Side-chain replacements in a nanobody against a Streptosporangiales ATP-binding protein

The starting design was a 121-residue nanobody set against helices and loops of its target, an ATP-binding protein from Streptosporangiales.

Target sequence: MSRSESLAAFLRVQAWRRLDRVESNDDGRNARSALALLDTAAYAACLPDDDPLILMLDEAGCYGPLGCEEFDPGEAATRLIRRWEGGEPHELLLAIPSVIAASG

Starting nanobody: EVKLVESGGGLVQPGGSLRLSCAASGRNIKYYAMGWYRQTPGKQRDLVAGIDDFGSTEYGDSVKGRFTISRDNTKNTVYLQMNSLKPEDTAVYYCAASSLDDLDDESIQYWGQGTQVTVSS

Co-folded model of the target and the binder:
């Protein structure tokens, strides 16, 4: 699995988590979050592994050492992704390094 | 849909302890971030403690180190252990649930009826 595919897979898992929570009393926000995360996953799946966004995420520590391509951004970035409810796909990806750096 | 019922409030002396329980019925709490809020007359509800579905916790500054939130999804129950109680902890305490993974007041979907905690000599 490529780094871009691993990122997309992680985002799909988070989208499914929000879909599991859908209920009538959530103002549509669970579904909206799930759709935004799926949109970001589709965007990410099209990125080559040498895309500046993928390289930026690698530099931020979201991937393991050489030969380990599983996307694992840590707890702070996972929380950012779980709470994402809209915006452009690249905006979420750009926010990940900032959240990781702030959590130090 | 979930219904929340608090218990365990009462009158206690300063320095004492109480344990609040929030029994949920309907949908299991594993789908929700859970929290405890408190309100004194004439003031807004304030978040006291929150716990997400992965067990990560957060606390209001005035209760850090004294209060502990926990969840038991198999019993569909959330707890608040309150130690070293002070008169300023006197309030009505509410259990809260949000499927939005966010315990901001605007994101809370379900509230309990409240349980009174009074800290007085």
């Amino acid at each position: 699995m490529s780094r871009s595919e691993s990122l997309a897979a992680f985002l799909r898992v988070q989208a499914w988590r929000r879909l599991d929570r859908v209920e009538s009393n959530d103002d549509g926000r669970n579904a909206r979050s799930a759709l935004a995360l799926l949109d970001t996953a589709a965007y990410a799946a099209c990125l080559p592994d040498d895309d500046p966004l993928i390289l930026m995420l690698d530099e931020a520590g979201c991937y393991g050492p050489l030969g380990c391509e599983e996307f694992d951004p840590g707890e702070a970035a996972t929380r950012l992704i779980r709470r994402w409810e809209g915006g452009e796909p690249h905006e979420l990806l750009l926010a990940i390094p900032s959240v990781i750096a702030a959590s130090g | 849909e979930v219904k929340l019922v608090e218990s365990g409030g009462g009158l206690v002396q300063p320095g004492g302890s109480l344990r609040l329980s929030c029994a949920a019925s309907g949908r299991n709490i594993k789908y929700y971030a859970m929290g405890w809020y408190r309100q004194t007359p004439g003031k807004q509800r304030d978040l006291v403690a929150g716990i997400d579905d992965f067990g990560s916790t957060e606390y209001g500054d005035s209760v850090k180190g004294r209060f502990t939130i926990s969840r038991d999804n198999t019993k569909n129950t959330v707890y608040l252990q309150m130690n070293s109680l002070k008169p300023e902890d006197t309030a009505v305490y509410y259990c809260a649930a949000s499927s939005l993974d966010d315990l901001d007041d605007e994101s809370i979907q379900y509230w309990g009826q409240g349980t009174q905690v009074t800290v007085s000599s």

All structures, and every verdict on whether binding rose, fell or held, came from computation rather than measurement. Residues are numbered sequentially along each chain, not by an antibody scheme.

The nanobody's Arg27 and Tyr32 in CDR1, with Ser99, Gln109 and Tyr110 in CDR3, gathered around Glu23 in a target loop. Binder Asp53 and Asp101 formed salt bridges with target Arg17 and Arg21, and binder Asp52 with target Arg79. The binder's Tyr31, Phe54 and Leu100 supplied packing. Each candidate was made from the best design so far, called the parent, and compared with it.

1. Arg27Trp in CDR1 with Ser99Trp in CDR3 was predicted to impair binding severely. In the parent, Arg27 had paired with target Glu23 and hydrogen-bonded to the backbone of Asp20 and Arg21, while Ser99 bonded to target Arg21, Glu23 and Asn30. The candidate could not be placed reliably. Bulky rings may fit poorly in this polar network, but neither replacement could be blamed alone.

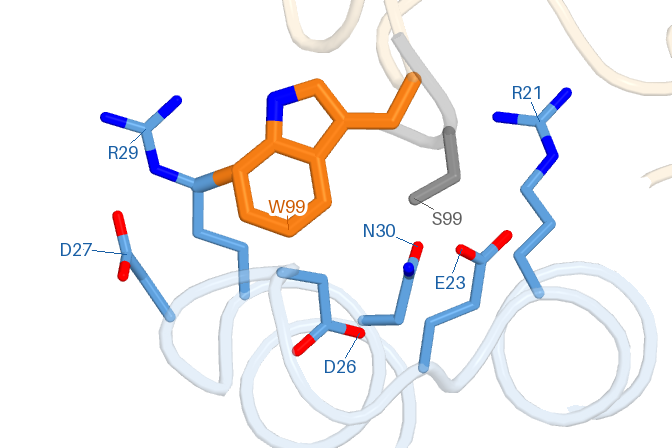
Ser99Trp, with the old side chain in gray, the new one in orange, and target residues including Arg21, Glu23 and Asn30 in blue. Here and below, any dashes link polar atoms that lie close in one sampled model; the text goes by what most predictions agree on, which may be fewer bonds.

2. Computed for Phe54Tyr in CDR2: essentially unaltered binding to the target. Both rings rested against target Arg17 and Arg82, and the new hydroxyl added a hydrogen bond to Arg82. Such a bond may gain little when it merely replaces bonds to water. The parent was kept.

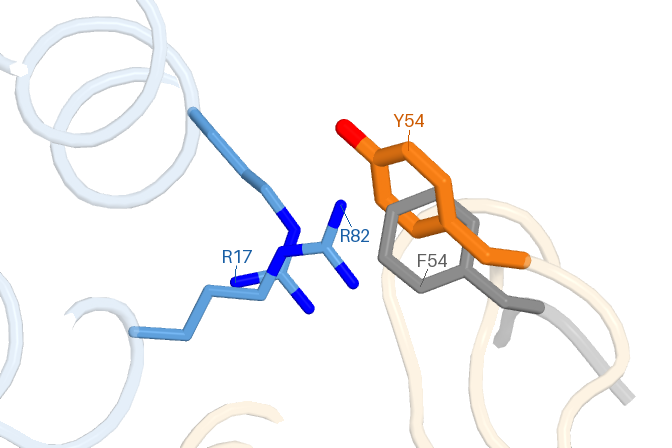
Phe54Tyr beside target Arg17 and Arg82.

3. Asp53Trp in the binder's CDR2 sent predicted binding far down against the parent. The aspartate had formed salt bridges with target Arg17 and Arg21, and no dependable arrangement of the complex emerged with tryptophan. Lost charge, added bulk or both could have been responsible.

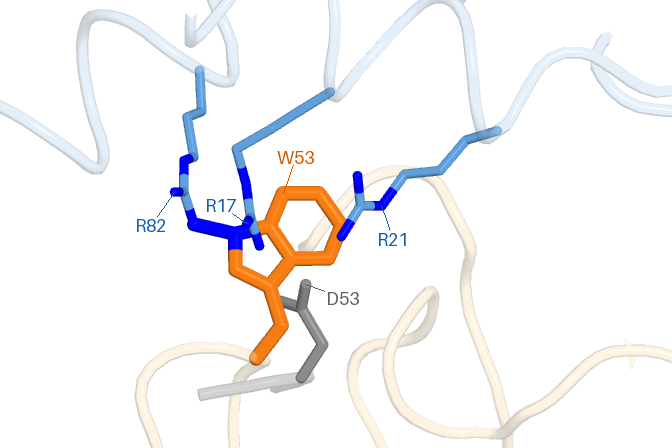
Asp53Trp with target Arg17, Arg21 and Arg82.

4. Candidate Gln109His, altered in CDR3, showed a large loss in modelled affinity. Glutamine had hydrogen-bonded to target Glu23 and the backbone of Asn25. The histidine version had no trustworthy placement, so it was only an inference that a rigid ring suited this loop less well than an amide.

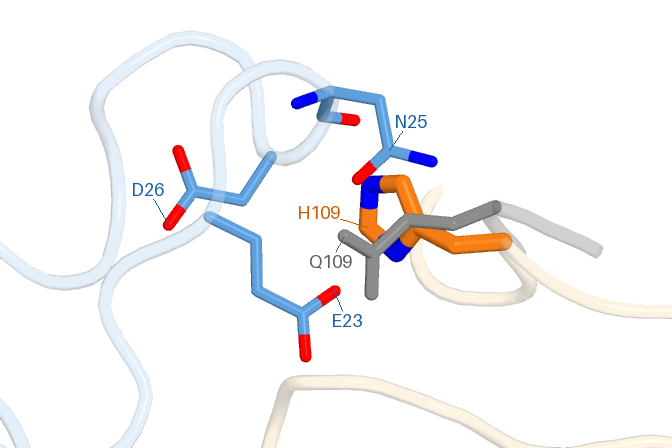
Gln109His near target Glu23, Asn25 and Asp26.

5. Phe54Met with Ser56Trp, both in CDR2, was expected to improve binding. Met54 kept the packing against target Arg82 but gave up Arg17. Trp56 traded serine's hydrogen bond to target Arg79 for packing along Glu75, Thr78 and Arg79, and binder Asp52 lost its salt bridge to Arg79. Broader coverage of this helix may have outweighed the lost polar contacts, although the credit belonged to the pair. This candidate became the parent.

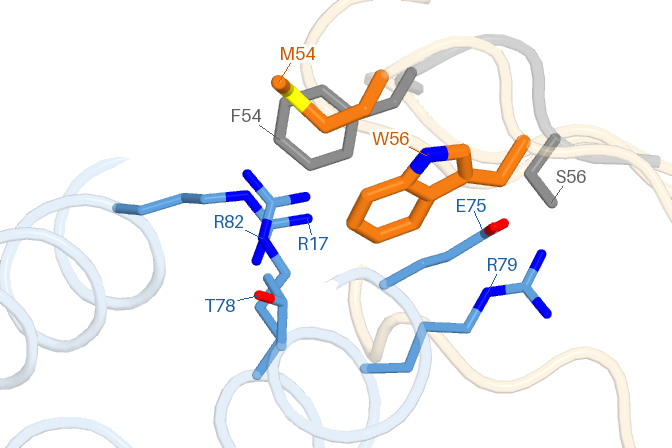
Phe54Met and Ser56Trp with target Arg17, Glu75, Thr78, Arg79 and Arg82.

6. Computed for Tyr31Val in CDR1 with Ser98Asp in CDR3: weaker binding. Tyr31 had leaned on target Asp20, whereas Val31 made a backbone hydrogen bond to target Arg21. Position 98 had no lasting contact in either form. Elsewhere, binder Arg27 stopped packing against Arg21, and Ser99 and Ser107 lost hydrogen bonds to target Glu23 and Arg29, respectively. Either replacement might have shifted the loops.

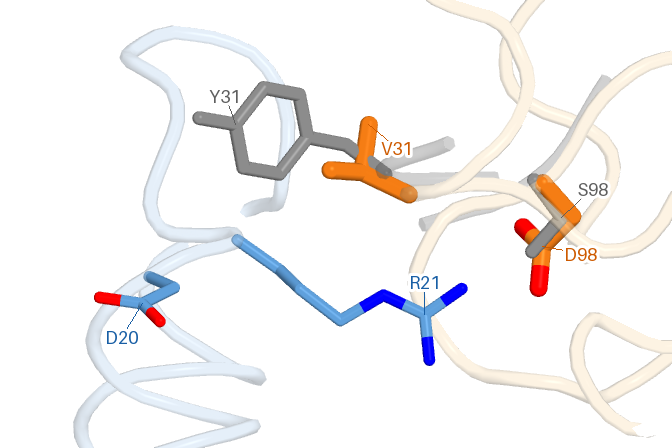
Tyr31Val and Ser98Asp with target Asp20 and Arg21.

7. With Ser99Arg and Asp101Ser in the binder's CDR3, predicted binding fell far below the parent's. Ser99 had bonded to target Arg21, Glu23 and Asn30, and Asp101 had paired with target Arg17 and Arg21. The candidate found no convincing position. Adding a positive charge while removing a negative one plausibly worked against this arginine-rich surface.

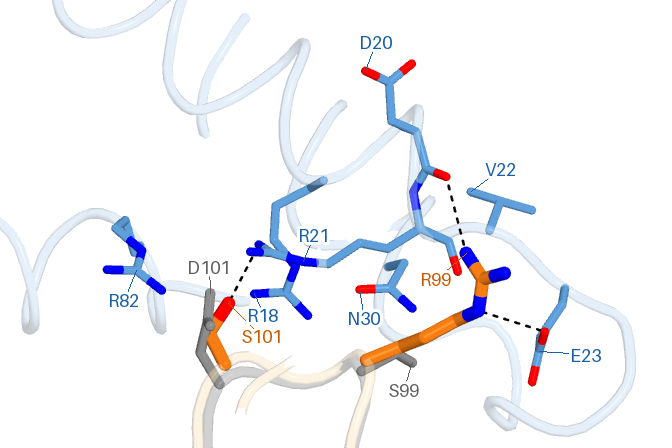
Ser99Arg and Asp101Ser among target residues including Arg18, Arg21, Glu23 and Asn30.

8. Candidate Tyr32Asp, changed in CDR1, showed a loss in computed affinity. Tyrosine had both hydrogen-bonded to target Glu23 and packed against it, while aspartate only grazed target Arg21. Binder Arg27 also lost its hold on target Asp20 and Arg21. A short acid probably could not stand in for the ring, and Glu23 may have repelled it.

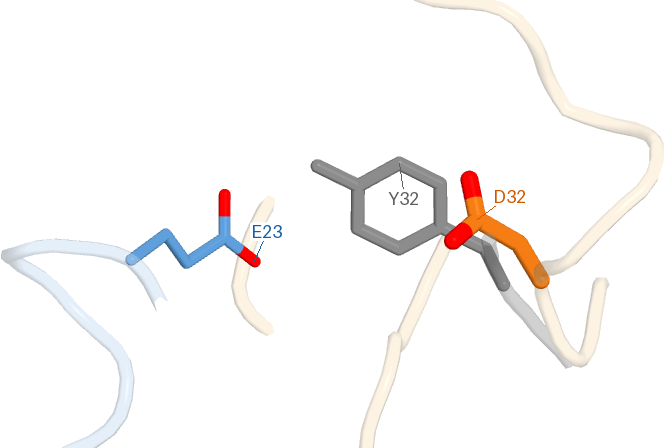
Tyr32Asp beside target Glu23.

9. Tyr31Phe in CDR1 was predicted to make no real difference to binding. Phenylalanine lay against target Asp20 as tyrosine had, suggesting that the hydroxyl contributed little here. The parent kept Tyr31.

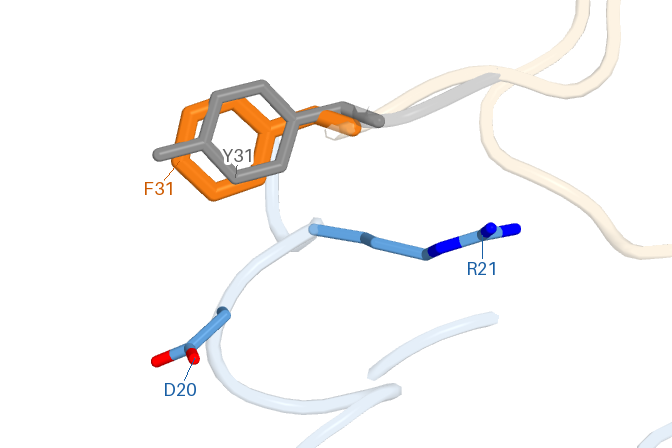
Tyr31Phe with target Asp20 and Arg21.

10. Computed for Asp102Lys in CDR3: tighter binding. Aspartate had only brushed target Arg29 and Arg83. Lysine packed against Arg83 and formed a salt bridge with target Glu85, although it came near the like charge of Arg29. Its neighbours adjusted as well: Ser99's backbone bond moved from target Arg21 to Arg18, Asp101 gained a salt bridge to Arg18, and Leu100 reached target Asn30. Binder Arg27 let go of Arg21. The longer, positive side chain seemed to exploit an acid amid the target's arginines, and this candidate became the parent.

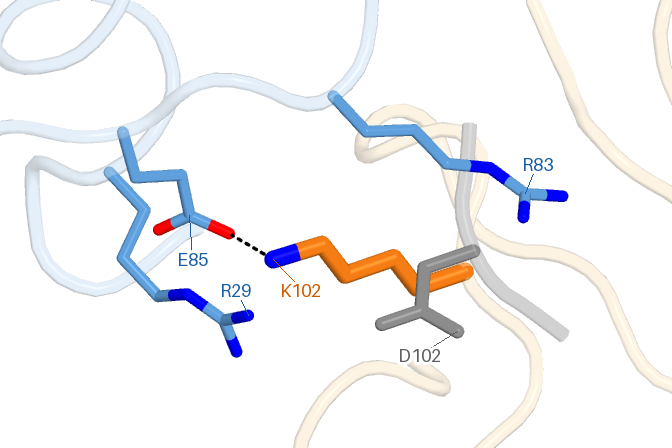
Asp102Lys with target Arg29, Arg83 and Glu85.

11. Tyr32Arg in CDR1 and Gln109Arg in CDR3 took predicted binding sharply down from the parent. Both original residues had hydrogen-bonded to target Glu23, and Gln109 also to Asn25. Arginine might seem a natural partner for glutamate, but no reliable complex resulted. Crowding, or repulsion from nearby arginines, may have been the cause.

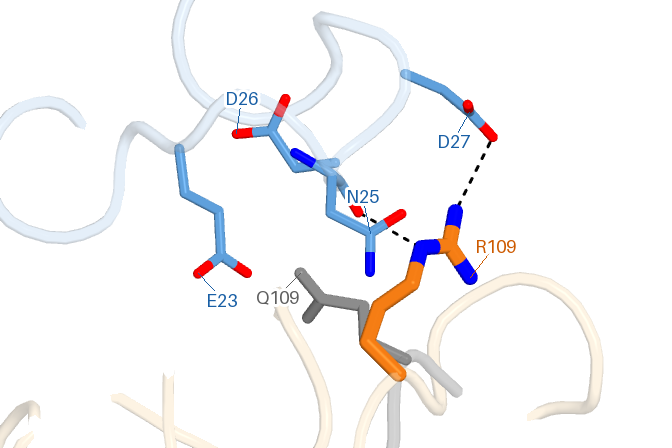
Gln109Arg with target Glu23, Asn25, Asp26 and Asp27.

12. Candidate Gln109Asn, assessed against the target, showed no appreciable change in predicted affinity. The shorter amide lost target Glu23 but still hydrogen-bonded to Asn25, also through its own backbone. Binder Tyr110 lost its bond to Asn25, while Ser99 gained one to the backbone of target Arg21. The link from position 109 to Glu23 thus appeared dispensable. The parent stayed.

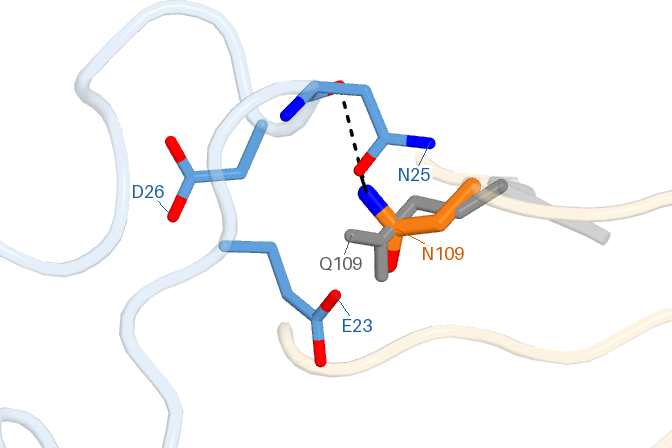
Gln109Asn near target Glu23, Asn25 and Asp26.

13. Trp56Ser in CDR2 with Ser99Gly in CDR3 was expected to impair binding greatly. The restored Ser56 scarcely reached target Arg79, which tryptophan had packed against. Gly99 made a backbone bond to target Arg21 in place of serine's bonds to Arg18 and Asn30. Binder Tyr32 also lost its packing against target Glu23, and Asp53 its salt bridge to Arg21. New contacts elsewhere apparently did not compensate, and both a smaller surface and a looser CDR3 may have contributed.

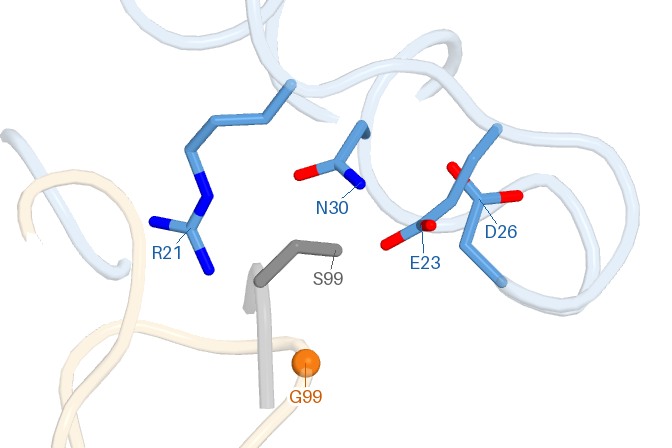
Ser99Gly with target Arg21, Glu23, Asp26 and Asn30.

14. Computed for Trp56Ser with Leu100Thr in CDR3: weaker binding. Ser56 again made only glancing contact with target Arg79, and Thr100 kept leucine's packing against target Arg29 but not Asn30. Binder Ser99 and Asp101 switched from target Arg18 to Arg21. Because the previous candidate shared Trp56Ser and fell further, Gly99 seemed costlier than Thr100, but the effect of Trp56Ser alone remained unknown.

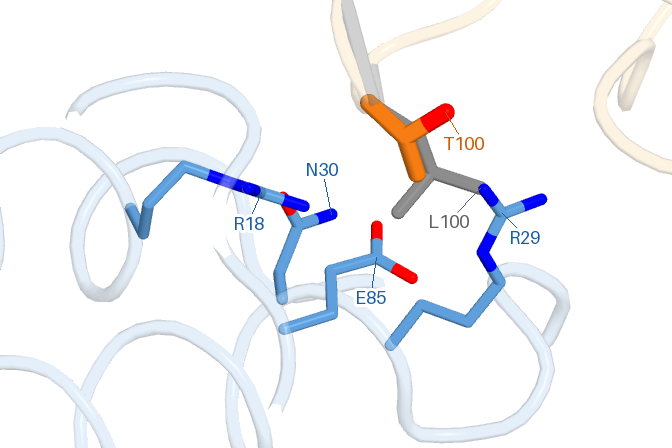
Leu100Thr with target Arg18, Arg29, Asn30 and Glu85.

15. Tyr32His in the binder's CDR1 left predicted binding far below the parent's. Histidine preserved the hydrogen bond to target Glu23 but not the packing. Aspartate had lost that packing too, suggesting that the tyrosine ring mattered. The contacts did not explain why this drop was so large.

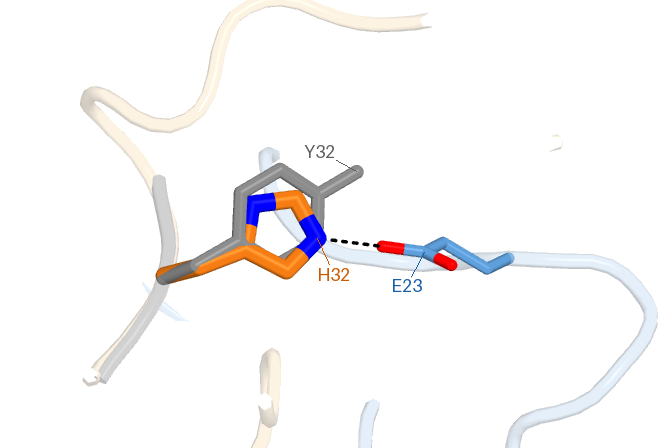
Tyr32His beside target Glu23.

16. The candidate combining Arg27Lys in CDR1 and Ser99Ile in CDR3 showed a large loss in modelled affinity. Lys27 kept the salt bridge with target Glu23 but not the bond to the backbone of Asp20. Ile99 exchanged hydrogen bonds to target Arg18 and Asn30 for packing against Asp26 and Arg29. Binder Tyr32 no longer packed against Glu23, and Tyr110 lost its bond to target Asn25. Nonpolar contact seemed a poor substitute for this network, though either replacement could have been at fault.

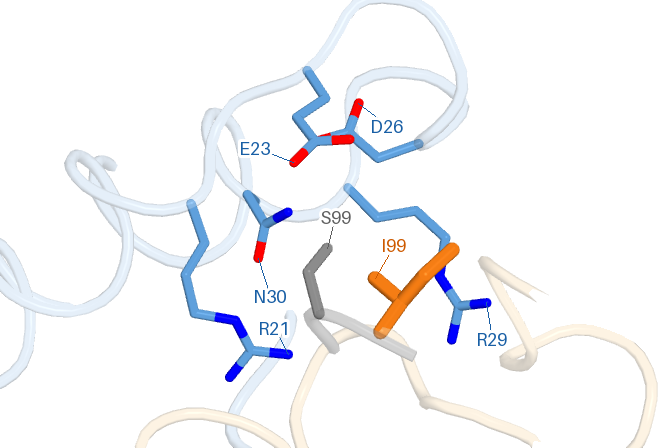
Ser99Ile with target Arg21, Glu23, Asp26, Arg29 and Asn30.

17. Ser99Thr with Ser107Gln, both in CDR3, was predicted to impair binding severely. Thr99 held the hydrogen bond to target Asn30 and pressed against Glu23, but lost the backbone bond to Arg18. Gln107 bonded to target Arg29 as serine had, while binder Leu100 slipped off Asn30. Position 99 may have had little room for a branched side chain, but these modest shifts did not clearly account for the result.

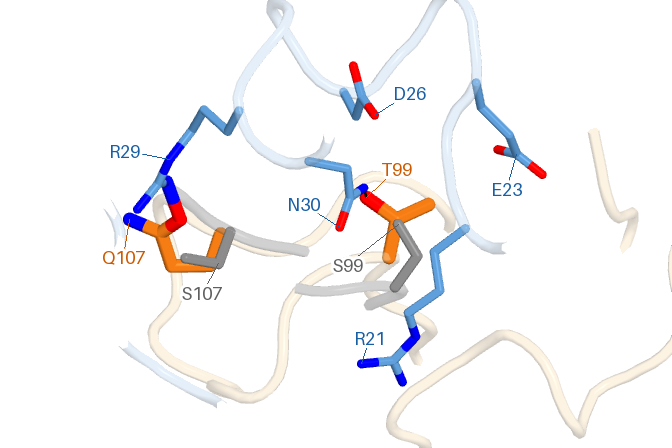
Ser99Thr and Ser107Gln among target residues including Glu23, Arg29 and Asn30.

18. Computed for Leu100Gly in CDR3: weaker binding. Leucine had rested on target Arg29 and Asn30, whereas glycine merely skimmed Arg18, Arg21 and Asn30. Binder Lys102 lost its salt bridge to target Glu85, and Tyr110 its bond to target Asn25. Leucine probably both supplied packing and helped position the loop, and the parent was retained.

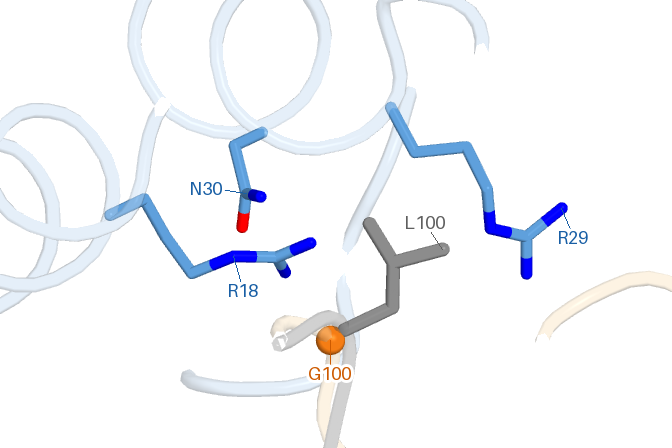
Leu100Gly with target Arg18, Arg29 and Asn30.

The best design overall was candidate 10, carrying Phe54Met, Ser56Trp and Asp102Lys. It was predicted to bind far better than the starting design, and its interface was modelled with moderate confidence.

Final nanobody: EVKLVESGGGLVQPGGSLRLSCAASGRNIKYYAMGWYRQTPGKQRDLVAGIDDMGWTEYGDSVKGRFTISRDNTKNTVYLQMNSLKPEDTAVYYCAASSLDKLDDESIQYWGQGTQVTVSS

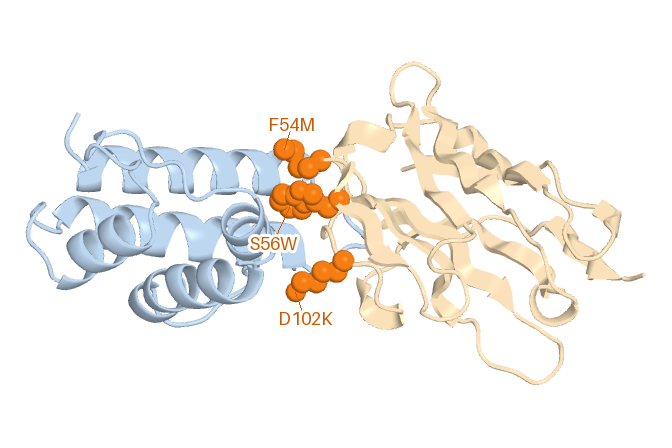
The whole final complex, with the target in pale blue, the binder in pale orange, and the Phe54Met, Ser56Trp and Asp102Lys side chains as orange spheres.

The predictions favored a binder that kept its polar network around target Glu23, Asn25 and Asn30, formed by binder Arg27, Tyr32, Ser99, Gln109 and Tyr110. Tyrosine was preferred at 32, and either amide served at 109. Every candidate that replaced Ser99 fared far worse, although each also carried a second replacement. The favored design met the target's arginines with aspartates at binder positions 53 and 101.

Around that core, the predictions favored Met54 and Trp56 together against target Arg82 and Arg79, Leu100 against target Arg29 and Asn30, and a long, positive Lys102 reaching target Glu85. Either tyrosine or phenylalanine suited binder position 31. They argued against bulky residues or extra arginines in the polar network, against giving up the acids that faced target Arg17, and against trimming the packing side chain at binder position 100 or, less certainly, 56.